# A nanobody against the helix and loop surface of a histidine kinase domain

The binder covers a surface made of two helices and the loop between them, where exposed aromatic and aliphatic side chains lie beside polar and charged ones. This surface belongs to a signal transduction histidine kinase dimerisation/phosphoacceptor domain-containing protein from Candidatus Colwellbacteria. All structures and effects described here are computed, not measured, and real binding may differ.

Target sequence: MENPGEGQEDHLRVLKHNLKTPLTVVKGYLSFWKNDSNLRFPPKKQKEFVMKALENAEKLEELINTTFEEIMKDYEKKENKVI

Starting nanobody sequence: QVQLVESGGGLVQAGGSLRLSCAASGNVSRIIYAGWYRQTPGSQRELVATIFLEENTNAGNTNYVDSVKGRFTISGDNAKNTVYLQMSSLKPEDTAVYYCNLYILLSDTGAPFQYWGQGTQVTVSS

In silico complex, binder last:
């Protein structure tokens, strides 16, 4: 029989993983500027890498917003069921 | 997870040619950037050539240090997840350990990560 605390902990671990995926992509593309091998980093490629990072920052923001909406929806259901 | 295999080094006479290879395998979607470096004992590792690879061609945006321009050509083969350094008109001063540096998109996450080869010796005799 599962504890409610174990279910919440597993949900938080999945949420952490889901949030980290797009964040890892953002960090990966931006970390290229730490590379000593940037003998010439073409402006077109710089824009491409920044846009890839931005796309994944936007995915992260969407995931955060969606998760918050589901949490608030669950609170509303719990308040209605307590009645 | 990702393995790099460098090959193609060895001993060659001045004026000769070698082609270095750096093949990526494992959790690889594609290579987005490659650099070749070289190092002699007692010196810092120096950049030789770079390429930013395009997804659907074997061509890309290349750059070279002045000392190798016109003699070395960096290239890639997307189908083989491999990058090359074609070295021509070799000089004794090109003698060094050559390292590949790859930025690879991982197939499971789409995130780019940096990988270094173990190095391959190039020796140019006079």

Residues are numbered sequentially along each chain, without an antibody numbering scheme. On the target, the site runs from Thr21 to Phe32 in one helix, through the loop from Asn35 to Pro42, to Lys45 and Phe49 in the next helix. Mutations always refer to the binder. Each variant is made from the running best, initially the starting design, and compared with it.

## The aromatic patch and its rim

The first variant combines Ile32Met, Phe52Ile, Pro112Phe and Phe113Tyr, and predicted affinity falls sharply. In the starting design, binder Phe52 in CDR2 lies against target Phe32, Phe41, Pro42, Lys45 and Phe49, while Ile32 in CDR1 meets target Phe49. In CDR3, Pro112 rests on target Gly28 and Tyr29, and Phe113 on target Thr24. The variant cannot be placed reliably on the target, and no single mutation can be blamed.

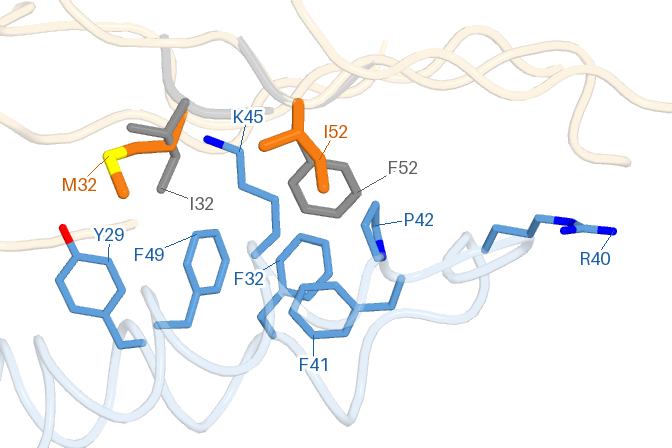
Phe52Ile and Ile32Met are laid onto the earlier pose near target Phe32, Phe41 and Phe49, with old side chains gray, new ones orange and target residues blue. Only one of the repeated predictions is pictured each time, with dashes for its possible hydrogen bonds; the discussion ignores those that don't recur across predictions.

Tyr33Ile, Glu54Tyr, Asn101Arg and Tyr103Ile together are predicted to impair binding severely. Binder Tyr33 and Tyr103 originally both contact target Phe32, Glu54 forms a salt bridge with target Lys45, and Asn101 grazes target Asn35. The variant has no dependable binding mode, plausibly because it gives up both rings and the charge pair at once.

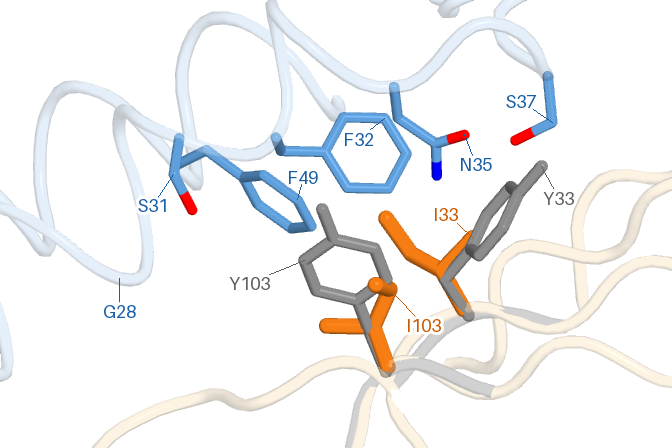
Tyr103Ile and Tyr33Ile are overlaid on the earlier pose near target Ser31, Phe32 and Asn35.

Gln114Leu alone, in CDR3, is predicted to bind more weakly. The glutamine only brushes target Asn35, whereas the leucine settles against target Asn35 and Leu39. The binder shifts, however: its Tyr33 and Tyr103 reach target Phe41, and Tyr103 hydrogen bonds to target Ser31, but its Tyr33 and Phe52 both leave target Phe32. The new contacts seem not to repay that loss.

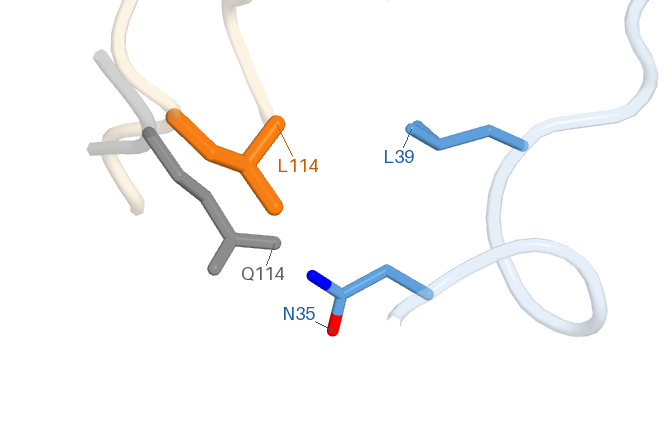
Gln114Leu is shown with target Asn35 and Leu39.

With Glu54Gln, Leu105Ile and Gly110Arg, predicted binding is greatly reduced. Neutral glutamine cannot keep the salt bridge to target Lys45. The CDR3 residues Leu105 and Gly110 lie at the fringe, just reaching target Tyr29 and Val25 respectively, and arginine may be hard to fit where glycine was. No convincing complex emerges to separate these possibilities.

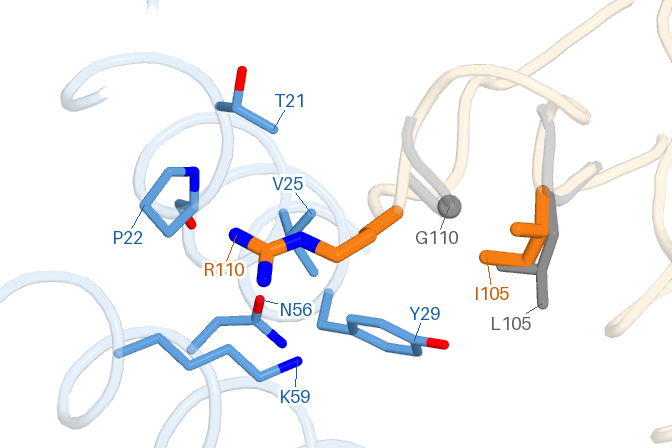
Gly110Arg and Leu105Ile are overlaid on the earlier pose near target Val25, Tyr29 and Lys59.

The variant carrying Arg30Asp, Phe52Glu, Leu105Arg and Pro112Leu comes out far behind in the prediction. Its position on the target is unresolved. Binder Arg30 has no consistent contact to lose and Leu105 only a marginal one, but Phe52Glu puts a carboxylate into a largely nonpolar patch, where burying charge is costly. Pro112Leu also removes a rigid ring from beside target Gly28.

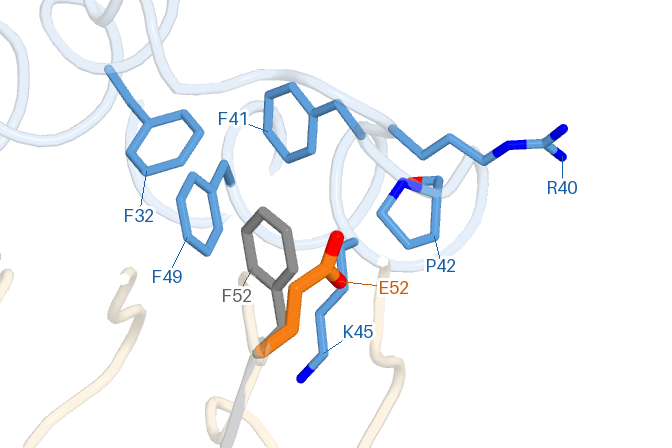
Phe52Glu is overlaid on the earlier pose among target Phe32, Phe41, Lys45 and Phe49.

Predicted affinity falls with Arg30Leu, Tyr33Arg, Thr50Val and Tyr103Ser. Binder Arg33 keeps the contact with target Phe32, adds target Phe41, and hydrogen bonds to target Asn35 and the backbone of target Leu39. Binder Val50 newly meets target Leu39, Ser103 still touches target Phe32, and position 30 stays uninvolved. As the binder moves, its Ile32 loses target Phe49 and its Phe52 loses target Lys45, so gains along the loop appear to come at the expense of the second helix.

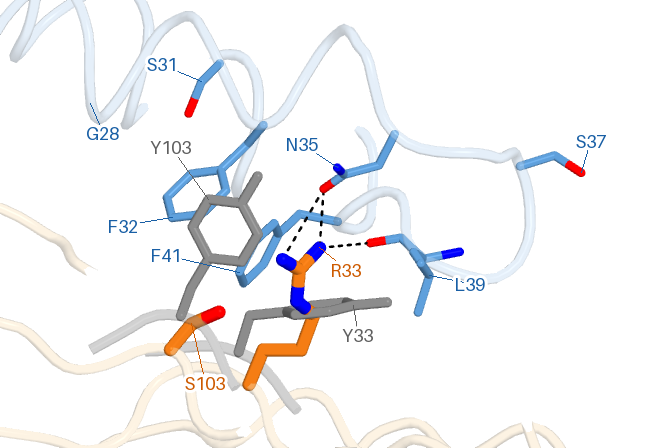
Tyr33Arg and Tyr103Ser are shown with target Phe32, Asn35, Leu39 and Phe41.

## CDR2 and the neighbouring loops

Ile32Ala, Phe52Tyr and Tyr103Asn are predicted to weaken binding greatly, and leave the docking uncertain. Alanine shortens the binder side chain that meets target Phe49, and asparagine replaces a ring next to target Phe32. Tyrosine preserves the ring at binder position 52, but its hydroxyl may lack room or a partner.

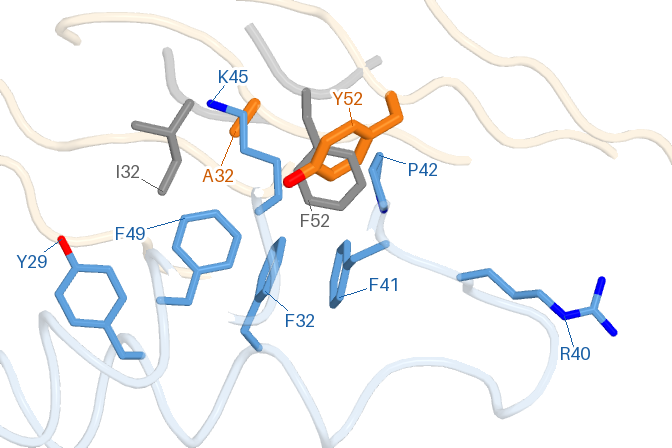
Phe52Tyr and Ile32Ala are shown with target Tyr29, Phe32, Phe41 and Phe49.

Combining Phe52Ile, Tyr103Val, Leu105His and Pro112Tyr produces a steep fall in predicted affinity. Small branched side chains replace two rings that contact target Phe32, while rings appear at the binder positions near target Gly28 and Tyr29. No trustworthy pose results, which suggests that hydrophobic bulk cannot simply be moved around this surface.

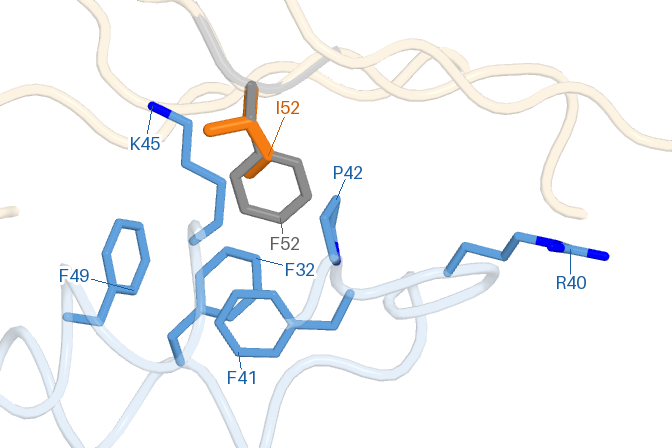
Phe52Ile is overlaid on the earlier pose near target Phe32, Phe41, Pro42 and Phe49.

Leu53Gly, Asn101Leu and Thr109His leave the design far behind in the prediction, without a settled binding mode. The original residues make only glancing contact, with target Lys45, Asn35 and Val25 respectively, so lost contacts hardly explain the result. An effect on the binder's own loops is possible, since glycine loosens a backbone.

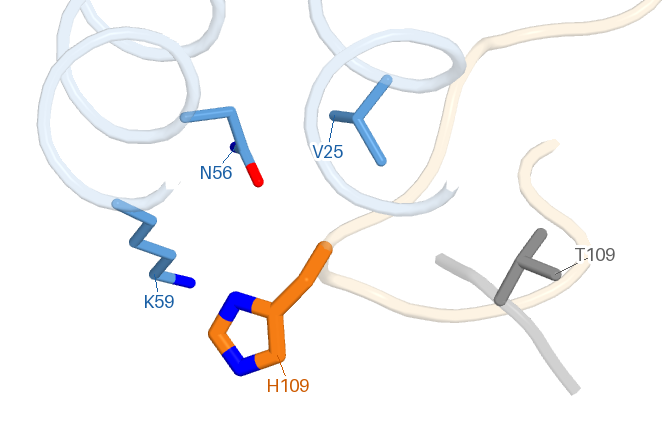
Thr109His is overlaid on the earlier pose near target Val25, Asn56 and Lys59.

For Tyr33Asn, Leu53Gly and Tyr103Phe, predicted binding is again much reduced. Binder position 103 keeps a ring of the kind that meets target Phe32, but position 33 loses one, and the side chain near target Lys45 is removed. The model finds no firm placement, and the individual effects remain unknown.

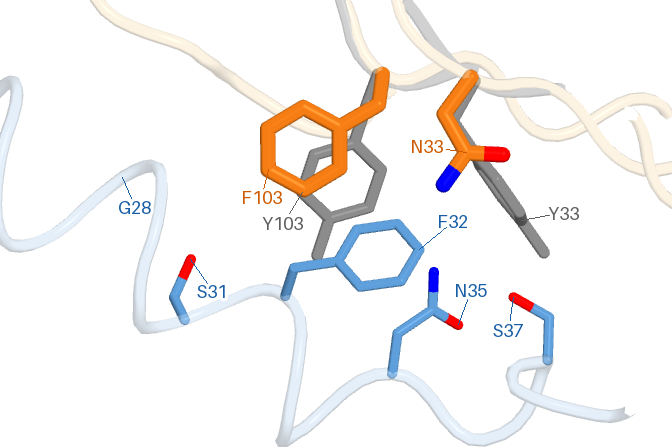
Tyr103Phe and Tyr33Asn are overlaid on the earlier pose near target Gly28, Phe32 and Asn35.

Phe52Leu by itself is predicted to impair binding drastically. Leucine is hydrophobic too, yet the variant no longer docks reliably. The likely reason is shape: the broad, flat phenyl ring spans target Phe32, Phe41, Pro42, Lys45 and Phe49, which a smaller branched side chain would struggle to do. This result also offers a possible explanation for the earlier variants that alter binder Phe52.

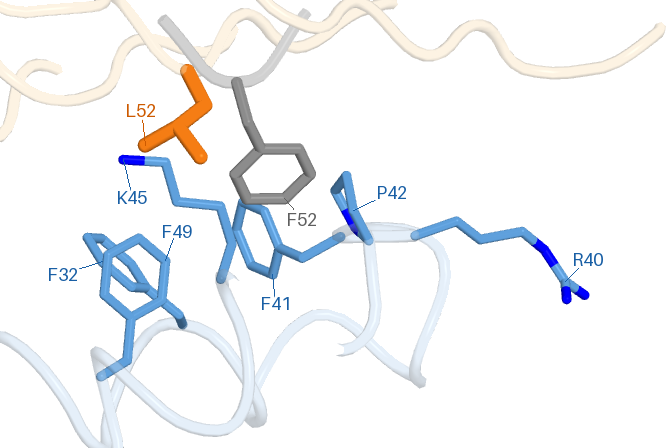
Phe52Leu is shown among target Phe32, Phe41, Pro42, Lys45 and Phe49.

A variant with Arg30Leu, Phe52Lys, Asn101Ser and Tyr103Asn is predicted to bind far more weakly. Binder positions 30 and 101 have little or no contact to give up. Lysine at position 52, however, replaces the central ring and brings a positive charge near target Lys45, while position 103 loses its ring as well. No credible arrangement of the two chains is found.

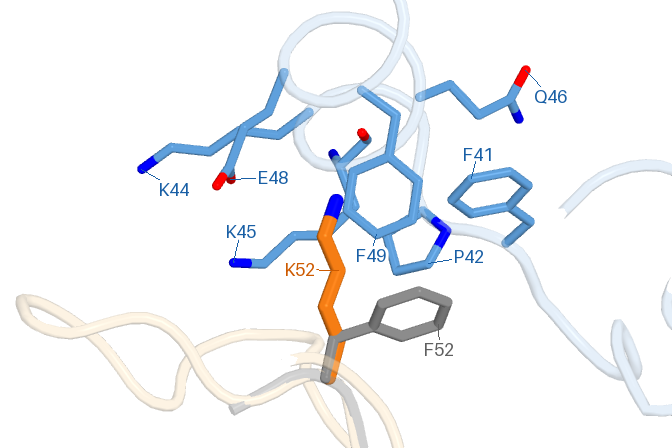
Phe52Lys is overlaid on the earlier pose near target Phe41, Pro42, Lys45 and Phe49.

Predicted affinity drops heavily with Tyr33Glu, Leu53Val, Tyr103Gly and Leu105Ile, and the pose becomes uncertain. The two leucines are peripheral, near target Lys45 and Tyr29. The two tyrosines both contact target Phe32, and exchanging them for a charge and a gap probably leaves that ring poorly covered.

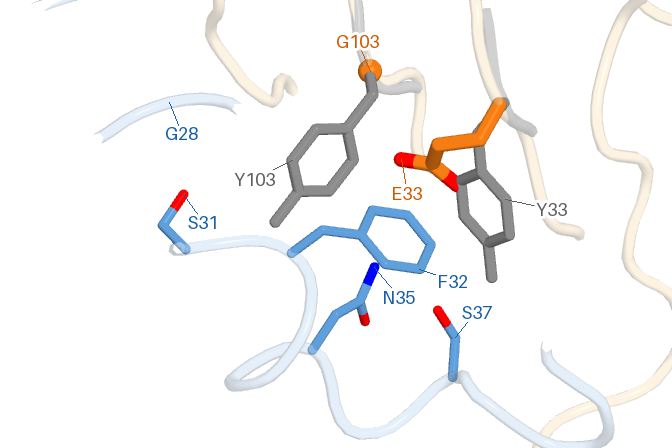
Tyr33Glu and Tyr103Gly are overlaid on the earlier pose near target Ser31, Phe32 and Asn35.

## CDR3 and the flanking helices

Ile32Leu, Leu53Phe, Leu105Gln and Gln114Leu together are predicted to improve binding, and this variant becomes the running best. Light touches give way to firmer ones: binder Phe53 makes a backbone hydrogen bond with target Lys45, Gln105 hydrogen bonds to target Tyr29, and Leu114 lies against target Phe32 and Asn35. Binder Leu32, by contrast, only skims target Tyr29 and Phe49.

Elsewhere, the binder's framework Tyr37 meets target Asp36, its Phe52 extends to target Leu39, and its Tyr103 bonds to the backbone of target Tyr29, although its Phe113 leaves target Thr24. Gln114Leu lowers predicted affinity on its own, so its effect seems to depend on context; here binder Phe52 stays on target Phe32. No single mutation can take the credit.

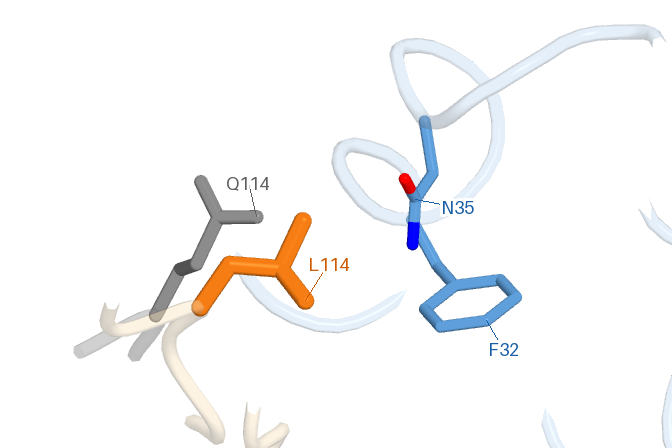
Gln114Leu is shown with target Phe32 and Asn35.

On this background, Phe52Tyr, Tyr103Gln and Gly110Arg reduce predicted binding markedly. In the running best, binder Tyr103 contacts target Phe32 and Phe49 and hydrogen bonds to the backbone of target Gly28 and Tyr29, while Gly110 skirts target Val25 and Tyr29. The variant has no well-defined pose, perhaps because it adds polarity at both aromatic positions and bulk at the glycine.

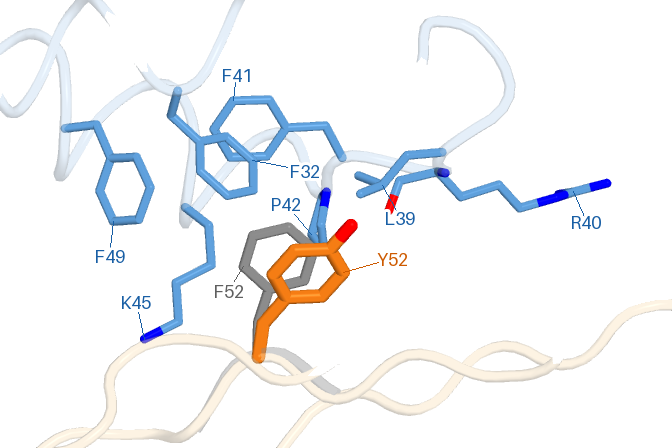
Phe52Tyr is overlaid on the earlier pose near target Phe32, Leu39, Phe41 and Phe49.

Phe52Trp, Glu54Asn, Asn101Gly and Tyr103Asp come out far behind in the prediction, with no reliable docking. Tryptophan may be too large for the space binder Phe52 fills, and aspartate brings charge toward target Phe32 and Phe49. Glycine also cannot supply a side chain like that of binder Asn101, which now hydrogen bonds to target Asn35. Binder Glu54 has only a slight contact with target Lys45 to lose.

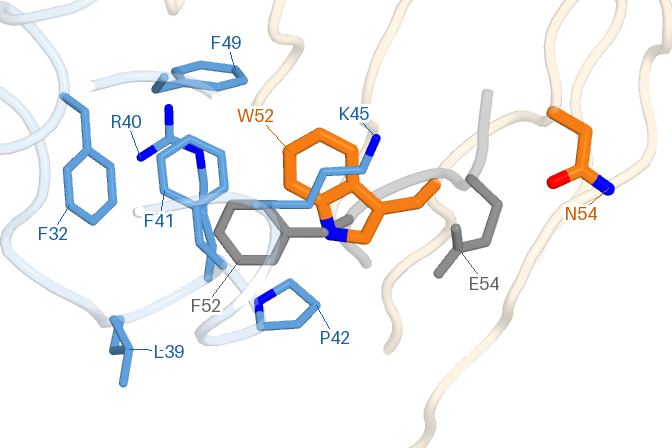
Phe52Trp and Glu54Asn are shown with target Phe32, Phe41, Lys45 and Phe49.

Predicted affinity rises with Tyr103Phe alone, and the mutation is carried forward. The ring still contacts target Phe32 and Phe49, but the hydrogen bonds to the target backbone disappear with the hydroxyl. Those bonds may not repay the cost of taking the hydroxyl out of water. The earlier loss with Tyr103Phe therefore probably reflects its companion mutations or the different background.

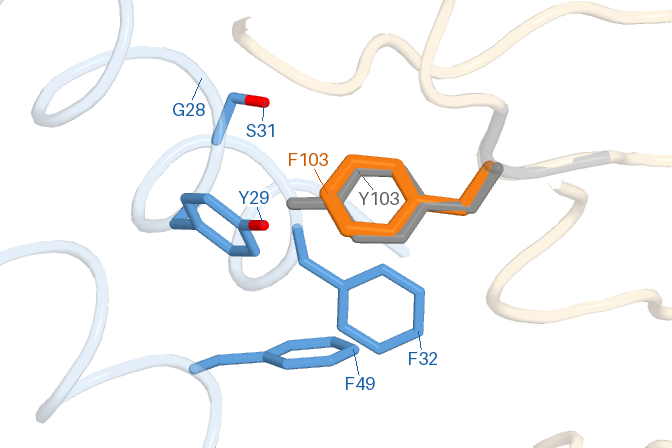
Tyr103Phe is shown with target Gly28, Tyr29, Phe32 and Phe49.

Phe53Trp, Phe103Leu and Pro112Asn are predicted to bind much more weakly, and the complex is no longer well determined. Leucine offers less surface than the ring against target Phe32 and Phe49, and asparagine lacks proline's rigid, nonpolar face against target Gly28 and Tyr29. Tryptophan enlarges the binder residue that bonds to target Lys45. Any of these could contribute.

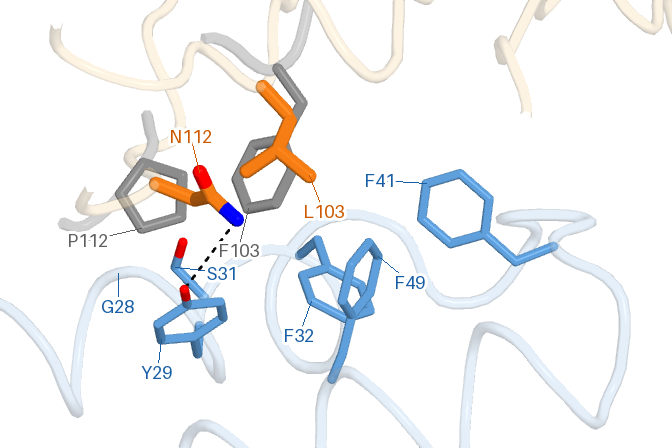
Phe103Leu and Pro112Asn are shown with target Gly28, Tyr29, Phe32 and Phe49.

With Phe53Met, Ser107Arg and Thr109Asn, predicted binding is improved, and all three are kept. Binder Met53 preserves the backbone hydrogen bond with target Lys45, so that bond needs no ring. Arg107, like the serine it replaces, has no lasting contact, and Asn109 lightly touches target Thr21 and Thr24 as well as Val25.

The gain may be indirect. Binder Leu32 closes onto target Tyr29, Tyr37 hydrogen bonds to target Asp36, and Glu54 regains its salt bridge with target Lys45. Meanwhile binder Thr50 loses target Leu39, and Gln105 loses its bond to target Tyr29.

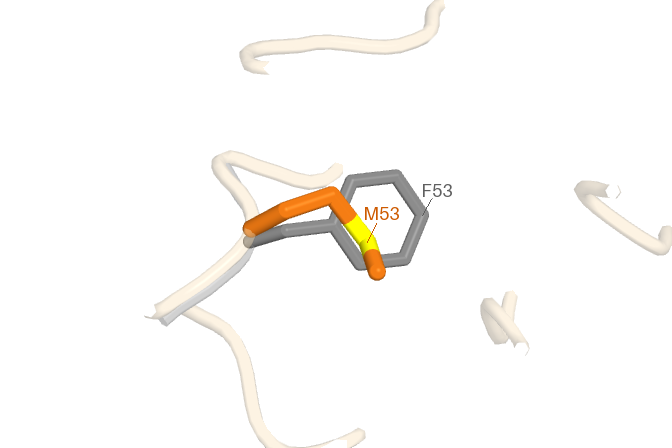
Phe53Met is shown with no target residue close enough to be drawn.

## The whole interface

This last variant is the best overall, with a confidently modelled interface and far tighter predicted binding than the starting design. It differs from the start by Ile32Leu, Leu53Met, Tyr103Phe, Leu105Gln, Ser107Arg, Thr109Asn and Gln114Leu.

Final nanobody sequence: QVQLVESGGGLVQAGGSLRLSCAASGNVSRILYAGWYRQTPGSQRELVATIFMEENTNAGNTNYVDSVKGRFTISGDNAKNTVYLQMSSLKPEDTAVYYCNLFIQLRDNGAPFLYWGQGTQVTVSS

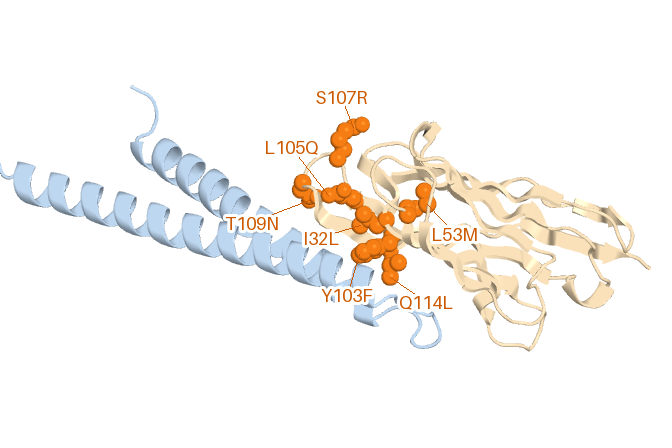
The final complex is shown with the target pale blue, the binder pale orange and the side chains that differ from the start as orange spheres.

The predictions favor a binder that covers target Phe32 and Phe49 with well-fitted nonpolar rings. The clearest evidence is for phenylalanine at binder position 52, where even leucine is heavily penalized, and at position 103, where it outperforms tyrosine. Binder Tyr33 and Leu114 complete the cover of target Phe32. Along the first helix, the favored design sets compact Ala111 and Pro112 against target Thr24, Val25, Gly28 and Tyr29, with binder Leu32 also on Tyr29, although these positions are not tested singly.

At the rim, the favored design pairs acidic Glu54 and the backbone at position 53 with target Lys45, and binder Tyr37 with target Asp36. Binder Leu47, Asn61 and Asn63 lie along the target loop. The predictions argue against replacing binder Phe52, against combinations that strip rings from around target Phe32 or put charge there, and against gaining loop contacts at the price of shifting the binder off the aromatic patch.